# Substitutions in a minibinder against a YokE-like PH domain protein

The target was a YokE-like PH domain-containing protein from Macrococcus.

Target sequence: MSELFNENELSPSEKRGPGVVGTIEFQMGDQTEFTGEYMPTNKRFFMIVDMNGQPYQRVMSYDEIKGVEVEDDAVIVEFSIGKIKMRDIGNGTAQVFADFVNEHIK

Starting binder sequence: GKPRIRFDLDDPEIYDEVKDFLDPSADIEVKEDKKGNPYAKAEHSNGDSLKLYINKKTGLVMIAIKKKGRKLLFLFPAKDQVEIIQ

This is the structural model for those sequences.
């Protein structure tokens, strides 16, 4: 599964962390799931969603994230706005991602 | 009348990106998903676009905006602050 994250989004001193690529479950119109990526960095958290071949992104601070759980073969990220599940992770390691993010929200 | 979006969210960053699509001249199309959740689409002739989706069950609003090479996603709970009017 190819990454969606663009390295040019990083600020000069920012380093990417262990991201995950998979199927993000949320709804926009008739679409109920999207190919997406969670890319945590040493400074921020990127959520990227592929919409009709075009990557849309949300950049968040870690204080907008309450935690990450690994459930079976999925990650569940609890944002301040609610929980969003990513399943069928095809790039990255769910537990490595979760550990990294959970360490940065403290 | 003509479909429109009521947007009362007190978030200047989101409002600044959305406001160009709140003008009465914006060409807004309103649809519903299979579960009855409304969503709005707007496009400008210059290629700028907005999609706005309100999940009735969770109260979550999602806005996807394309402007001049920027593709932005906003997610927020907006009970009573955002409405699609037909």
């Amino acid at each position: 599964m190819s990454e969606l994250f663009n390295e040019n989004e990083l600020s000069p001193s920012e380093k990417r962390g262990p991201g995950v690529v998979g199927t993000i479950e949320f709804q926009m119109g008739d679409q109920t799931e999207f190919t997406g990526e969670y890319m945590p960095t040493n400074k921020r958290f990127f959520m990227i969603v592929d919409m009709n071949g075009q990557p849309y992104q949300r950049v968040m601070s870690y204080d907008e994230i309450k935690g990450v759980e690994v459930e079976d073969d999925a990650v569940i990220v609890e944002f301040s706005i609610g929980k969003i599940k990513m399943r069928d992770i095809g790039n990255g390691t769910a537990q490595v991602f979760a550990d990294f993010v959970n360490e940065h929200i403290k | 009348g003509k479909p429109r979006i009521r947007f009362d969210l007190d978030d200047p960053e989101i409002y600044d990106e959305v406001k160009d699509f709140l003008d009465p001249s914006a060409d807004i199309e309103v649809k519903e998903d299979k579960k009855g959740n409304p969503y709005a689409k707007a496009e400008h002739s210059n290629g700028d676009s907005l999609k706005l989706y309100i999940n009735k069950k969770t109260g979550l609003v999602m806005i996807a905006i394309k402007k001049k090479g920027r593709k932005l996603l906003f997610l927020f709970p907006a009970k009573d602050q955002v409405e699609i009017i037909q």

Nothing was measured in the laboratory; all structures and effects on binding were computed.

## L75W

L75W was predicted to boost binding greatly. On binder strand 6, Leu75 had touched the target's Met47 and Ile81. Tryptophan kept both, reached target Phe26, Arg58, Met60, Phe79 and Ile84, and made a backbone hydrogen bond to Arg58. The larger side chain probably covered this mostly hydrophobic patch more fully. This mutant became the parent sequence, the basis for further substitutions.

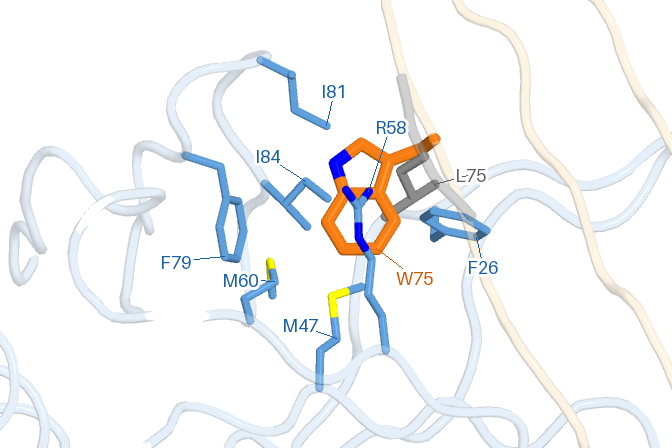
L75W with target Phe26, Met47, Arg58, Met60, Phe79, Ile81 and Ile84, showing the old side chain in gray, the new in orange and target residues in blue. Here and below, any dashes link polar atoms that lie close in one sampled model; the text follows the consensus of the predictions, so the two can differ.

## K71E

K71E was expected to reduce affinity and was dropped. Lys71, on binder strand 6, had lain against target Gln54, Pro55 and Tyr56. Glutamate retained only the Tyr56 contact and the backbone hydrogen bond with target Gln57. Its negative charge may have suited this site poorly.

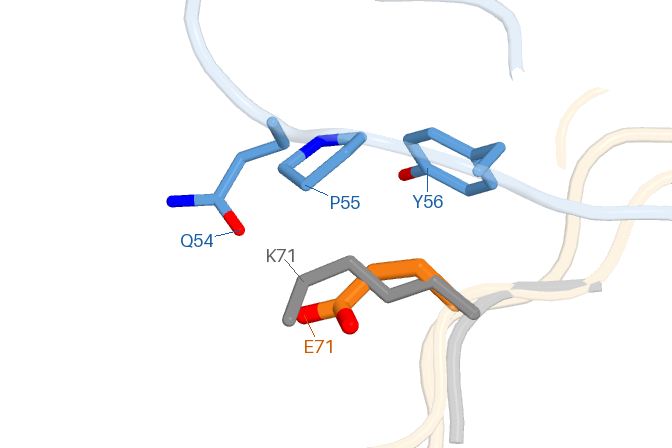
K71E beside target Gln54, Pro55 and Tyr56.

## F74W

By the score, F74W was far inferior, and the parent sequence stood. Phe74, on binder strand 6, had rested against target Arg58. The mutant could not be placed reliably on the target, so no new contacts were available to explain the result.

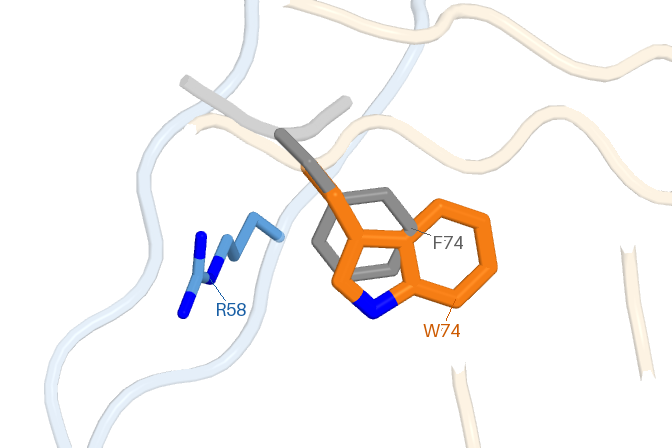
F74W with target Arg58.

## Y53L/M62T

Y53L/M62T was predicted to diminish binding sharply and was not kept. On binder strand 4, Tyr53 had hydrogen-bonded to target Gln27 and touched Met28 and Gly29. Leucine, lacking the ring and hydroxyl, lost that bond and the Gly29 contact. On binder strand 5, Thr62 gave up methionine's contact with target Met28 but bonded to the Gln27 backbone. This mutant alone could not assign the cost to either substitution.

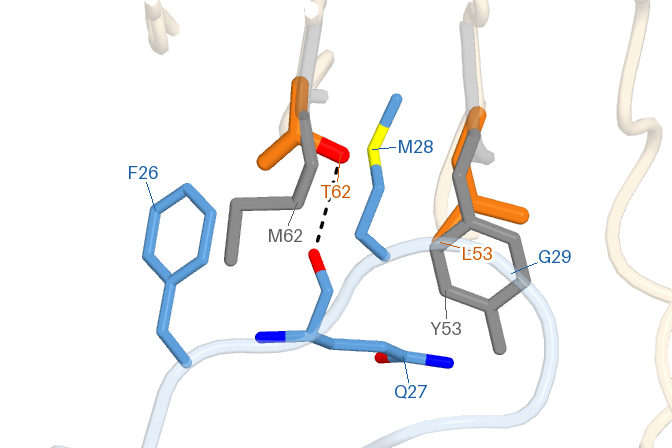
Y53L/M62T with target Phe26, Gln27, Met28 and Gly29.

## M62T/I65V

M62T/I65V was expected to enhance affinity, and both substitutions entered the parent sequence. On binder strand 5, Thr62 touched target Phe26 and Met28 as methionine had, while Val65, like isoleucine, only grazed target Tyr56. Binder Ala64 lost contact with target Met51, so the contacts did not explain the gain. Since M62T was tolerated here, Y53L became the likelier culprit in the previous mutant.

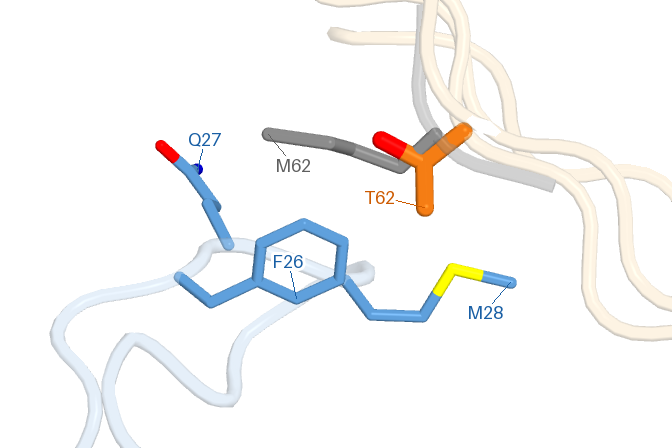
M62T with target Phe26, Gln27 and Met28.

## I14E/F74Y

I14E/F74Y was far inferior by the score and was set aside. In binder helix 1, Ile14 had made no lasting target contact, whereas Glu14 formed a salt bridge with target Arg58. Binder Tyr74, however, barely reached that arginine, which Phe74 had leaned against. Weakening this contact, or putting a charge at a hydrophobic position in the fold, may have outweighed the salt bridge.

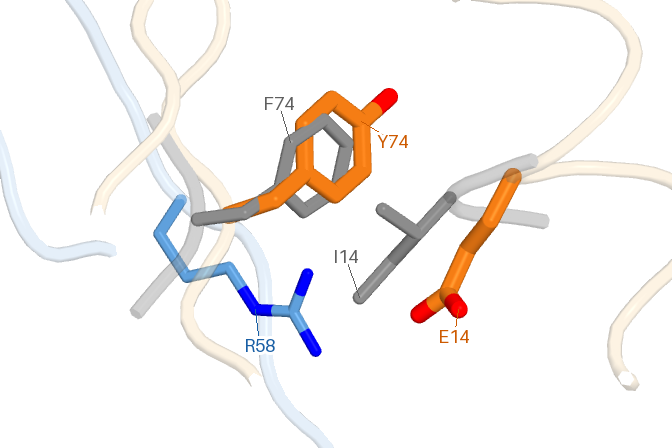
I14E/F74Y with target Arg58.

## K66I

A large reduction in affinity was expected for K66I, so lysine stayed. On binder strand 5, Lys66 had only brushed target Gln54 and Tyr56. Isoleucine settled against Tyr56, but binder Tyr39 lost contact with target Met28 and Gly29, and binder Tyr53 lost its hydrogen bond to target Gln27. The local gain may have shifted the binder away from those residues.

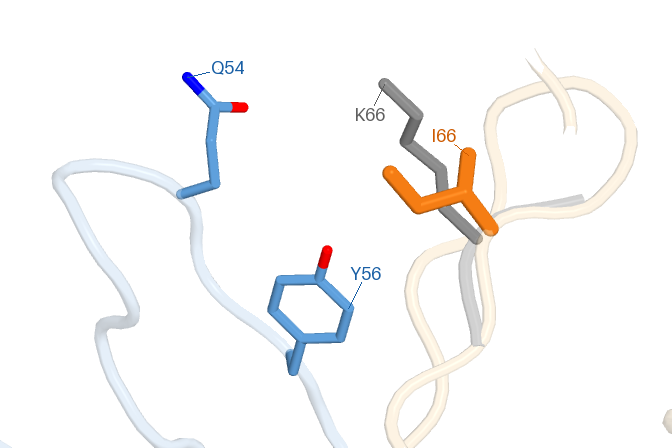
K66I beside target Gln54 and Tyr56.

## K71R

K71R was predicted to leave binding about the same and was not adopted. Binder Arg71 preserved lysine's contacts with target Gln54, Pro55, Tyr56 and Gln57 and added a hydrogen bond to Gln54. The two long, positive side chains appeared interchangeable despite that extra bond.

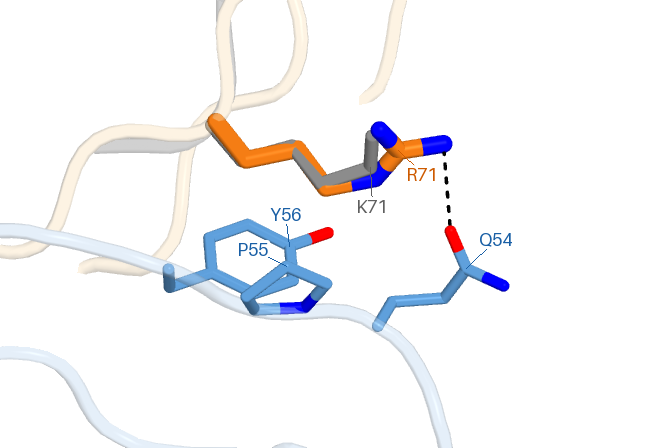
K71R beside target Gln54, Pro55 and Tyr56.

## I14T/K34Y/A64S

I14T/K34Y/A64S was predicted to diminish binding greatly and was discarded. In a binder loop, Tyr34 lost the contact and backbone hydrogen bond that lysine had made with target Asp30. Binder Ser64 kept alanine's contact with target Tyr56 and added Met28 and Met51, bringing a hydroxyl among hydrophobic groups. Binder Thr14, like isoleucine, had no steady target contact. Any of these could have been costly, though both mutants that replaced Ile14 had now fared badly.

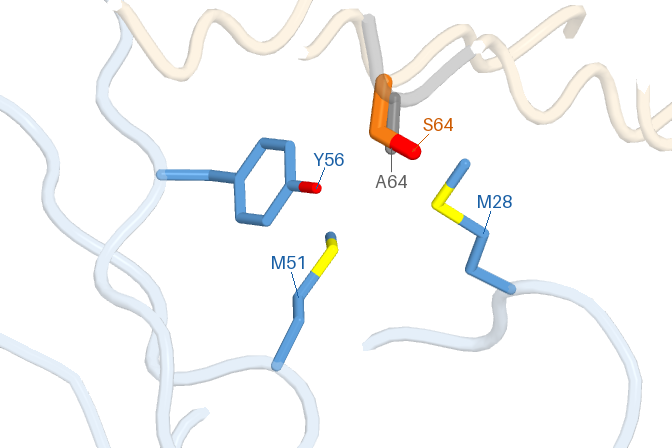
A64S with target Met28, Met51 and Tyr56.

## W75M

W75M was superior by the score and was carried forward. In the parent sequence, Trp75 had touched target Phe26, Met47, Phe79, Ile81 and Ile84. Methionine gave up Met47 and Phe79 but gained Arg58. Nearby, binder Leu60 regained target Ile81, and binder Leu73 traded target Phe26 for Arg58. A long, flexible side chain may have filled the patch while letting its neighbours settle.

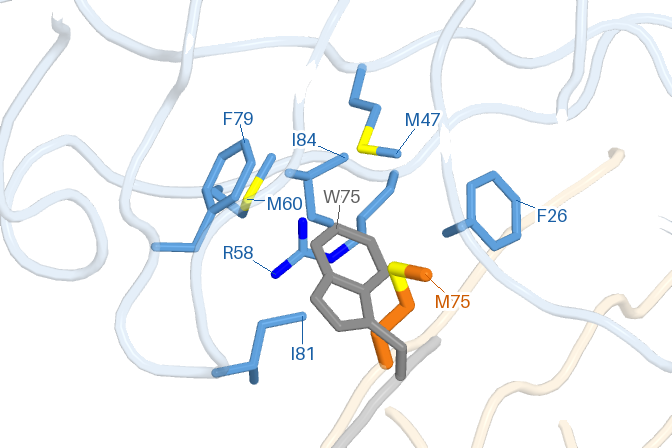
W75M with target Phe26, Met47, Arg58, Met60, Phe79, Ile81 and Ile84.

## K34S/K71N/M75L

K34S/K71N/M75L was expected to reduce affinity, leaving the parent sequence unchanged. Binder Ser34 added a hydrogen bond to target Asp30, and binder Asn71 exchanged lysine's packing against target Gln54 and Pro55 for a bond to the Pro55 backbone. Binder Leu75 kept target Phe26 but lost Arg58, Ile81 and Ile84. That shrunken footprint matched leucine's earlier showing, although its effect was not isolated here.

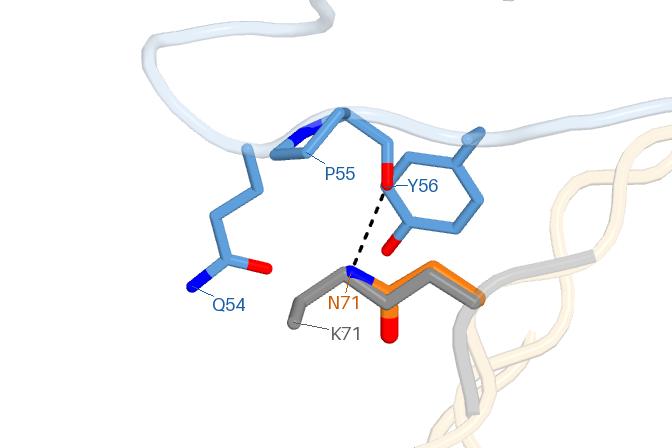
K71N beside target Gln54, Pro55 and Tyr56.

## L60I

Essentially no change in binding was predicted for L60I, and leucine was retained. On binder strand 5, either isomer touched target Ile81, suggesting that this hydrophobic contact was indifferent to where the side chain branched.

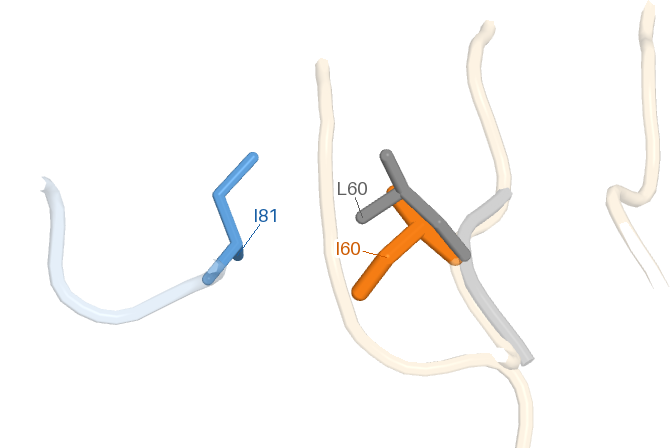
L60I with target Ile81.

## Y53L/K71R

By the score, Y53L/K71R was inferior, and it was dropped. Binder Leu53 still lay along target Gln27, Met28 and Gly29 but could not supply tyrosine's hydrogen bond to Gln27. Binder Arg71 reproduced lysine's contacts. Because K71R alone had been neutral in an earlier parent sequence, the loss of tyrosine was the probable cause.

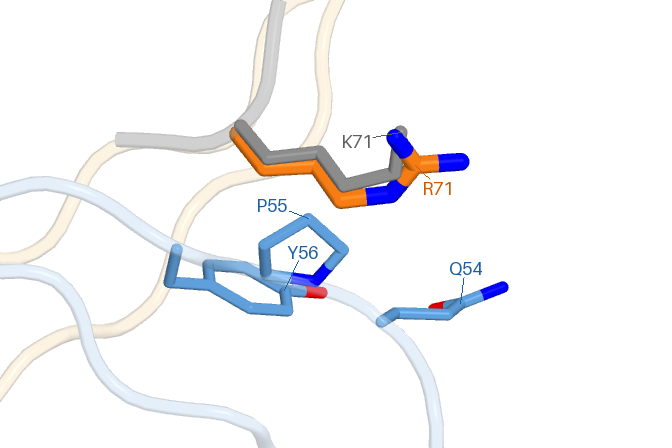
K71R with target Gln54, Pro55 and Tyr56.

## D33P/K34N/L72I

D33P/K34N/L72I was expected to leave affinity roughly unchanged and was not kept. On binder strand 2, Pro33 removed a negative charge near target Asp30 but also aspartate's hydrogen bond to target Gln27. Binder Asn34 lost lysine's hold on Asp30, and binder Tyr53 left Gln27 while gaining target Met51. Binder Ile72, like leucine, only skimmed target Tyr56 and Gln57. Relief of charge repulsion may have offset the lost bonds.

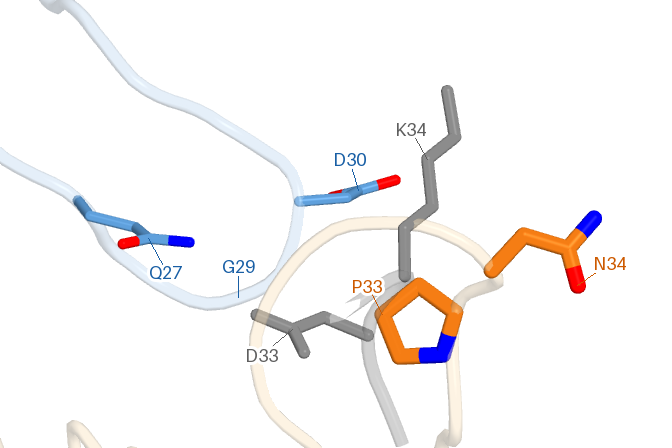
D33P/K34N with target Gln27, Gly29 and Asp30.

## Y39K

Y39K was predicted to diminish binding severely, so tyrosine remained. On binder strand 3, Tyr39 had covered target Met28 and Gly29, whereas lysine scarcely reached Gly29 and Asp30. Glycine leaves the backbone exposed, and a flat ring probably fitted that surface better than a flexible, charged chain.

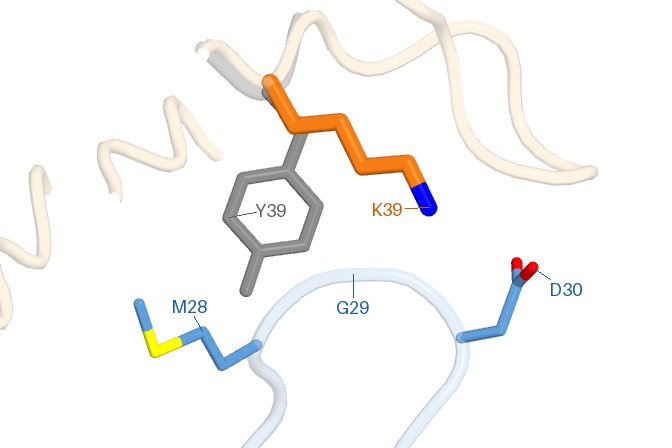
Y39K with target Met28, Gly29 and Asp30.

## K57D/K71G/F76V

K57D/K71G/F76V was expected to enhance affinity and became the parent sequence. Binder Gly71 lost lysine's contacts with target Gln54, Pro55 and Tyr56 but kept the backbone bond with Gln57, while binder Lys66 and Gly69 engaged Gln54. Binder loop position 57 had no steady target contact before or after, and binder Val76 lost phenylalanine's faint contact with target Ile81. Glycine may have let the adjoining loop approach the target, but no substitution could be credited alone.

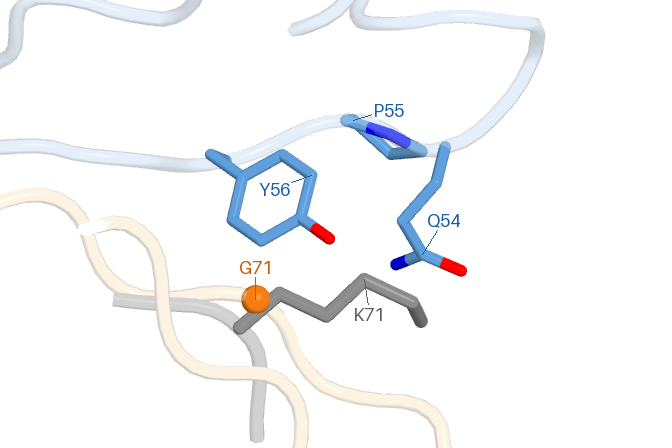
K71G beside target Gln54, Pro55 and Tyr56.

## K57D/M62T/I65V/K71G/L75M/F76V

The best design overall carried these substitutions relative to the start. It was far superior to the start by the score, and its interface was modelled with confidence.

Final binder sequence: GKPRIRFDLDDPEIYDEVKDFLDPSADIEVKEDKKGNPYAKAEHSNGDSLKLYINKDTGLVTIAVKKKGRGLLFMVPAKDQVEIIQ

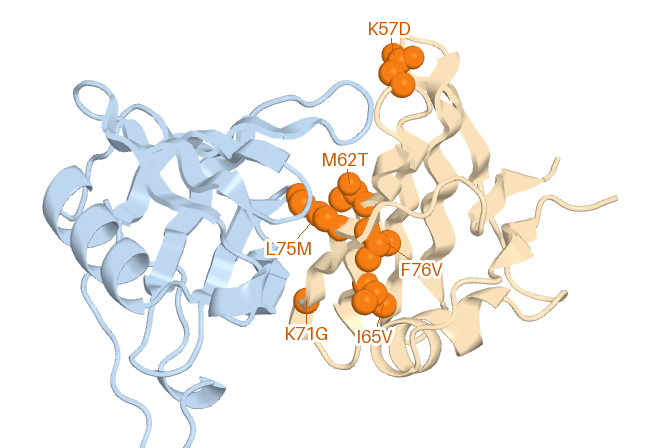
The final complex, with the target pale blue, the binder pale orange and side chains that differ from the start as orange spheres.

## What the predictions favored

At binder position 75, the predictions favored a hydrophobic side chain reaching across target Phe26, Met47, Ile81 and Ile84, with methionine ahead of tryptophan and tryptophan well ahead of leucine. They also favored binder Tyr39 and Tyr53 over target Met28 and Gly29, with Tyr53 hydrogen-bonding to target Gln27.

Binder positions 71 and 73 paired with target Gln57 through their backbones, and glycine sufficed at 71 in the final combination. Binder position 60 accepted leucine or isoleucine against target Ile81, and position 62 accepted threonine against target Met28. The final model also held a salt bridge from binder Arg70 to target Glu9, which no substitution tested.

The binder substitutions to avoid were Y39K, K66I, K71E, F74W and probably Y53L. Replacing binder Ile14 was also suspect, though it was tried only in combination. An added hydrogen bond or salt bridge was no guarantee of better predicted binding, particularly when existing packing was lost.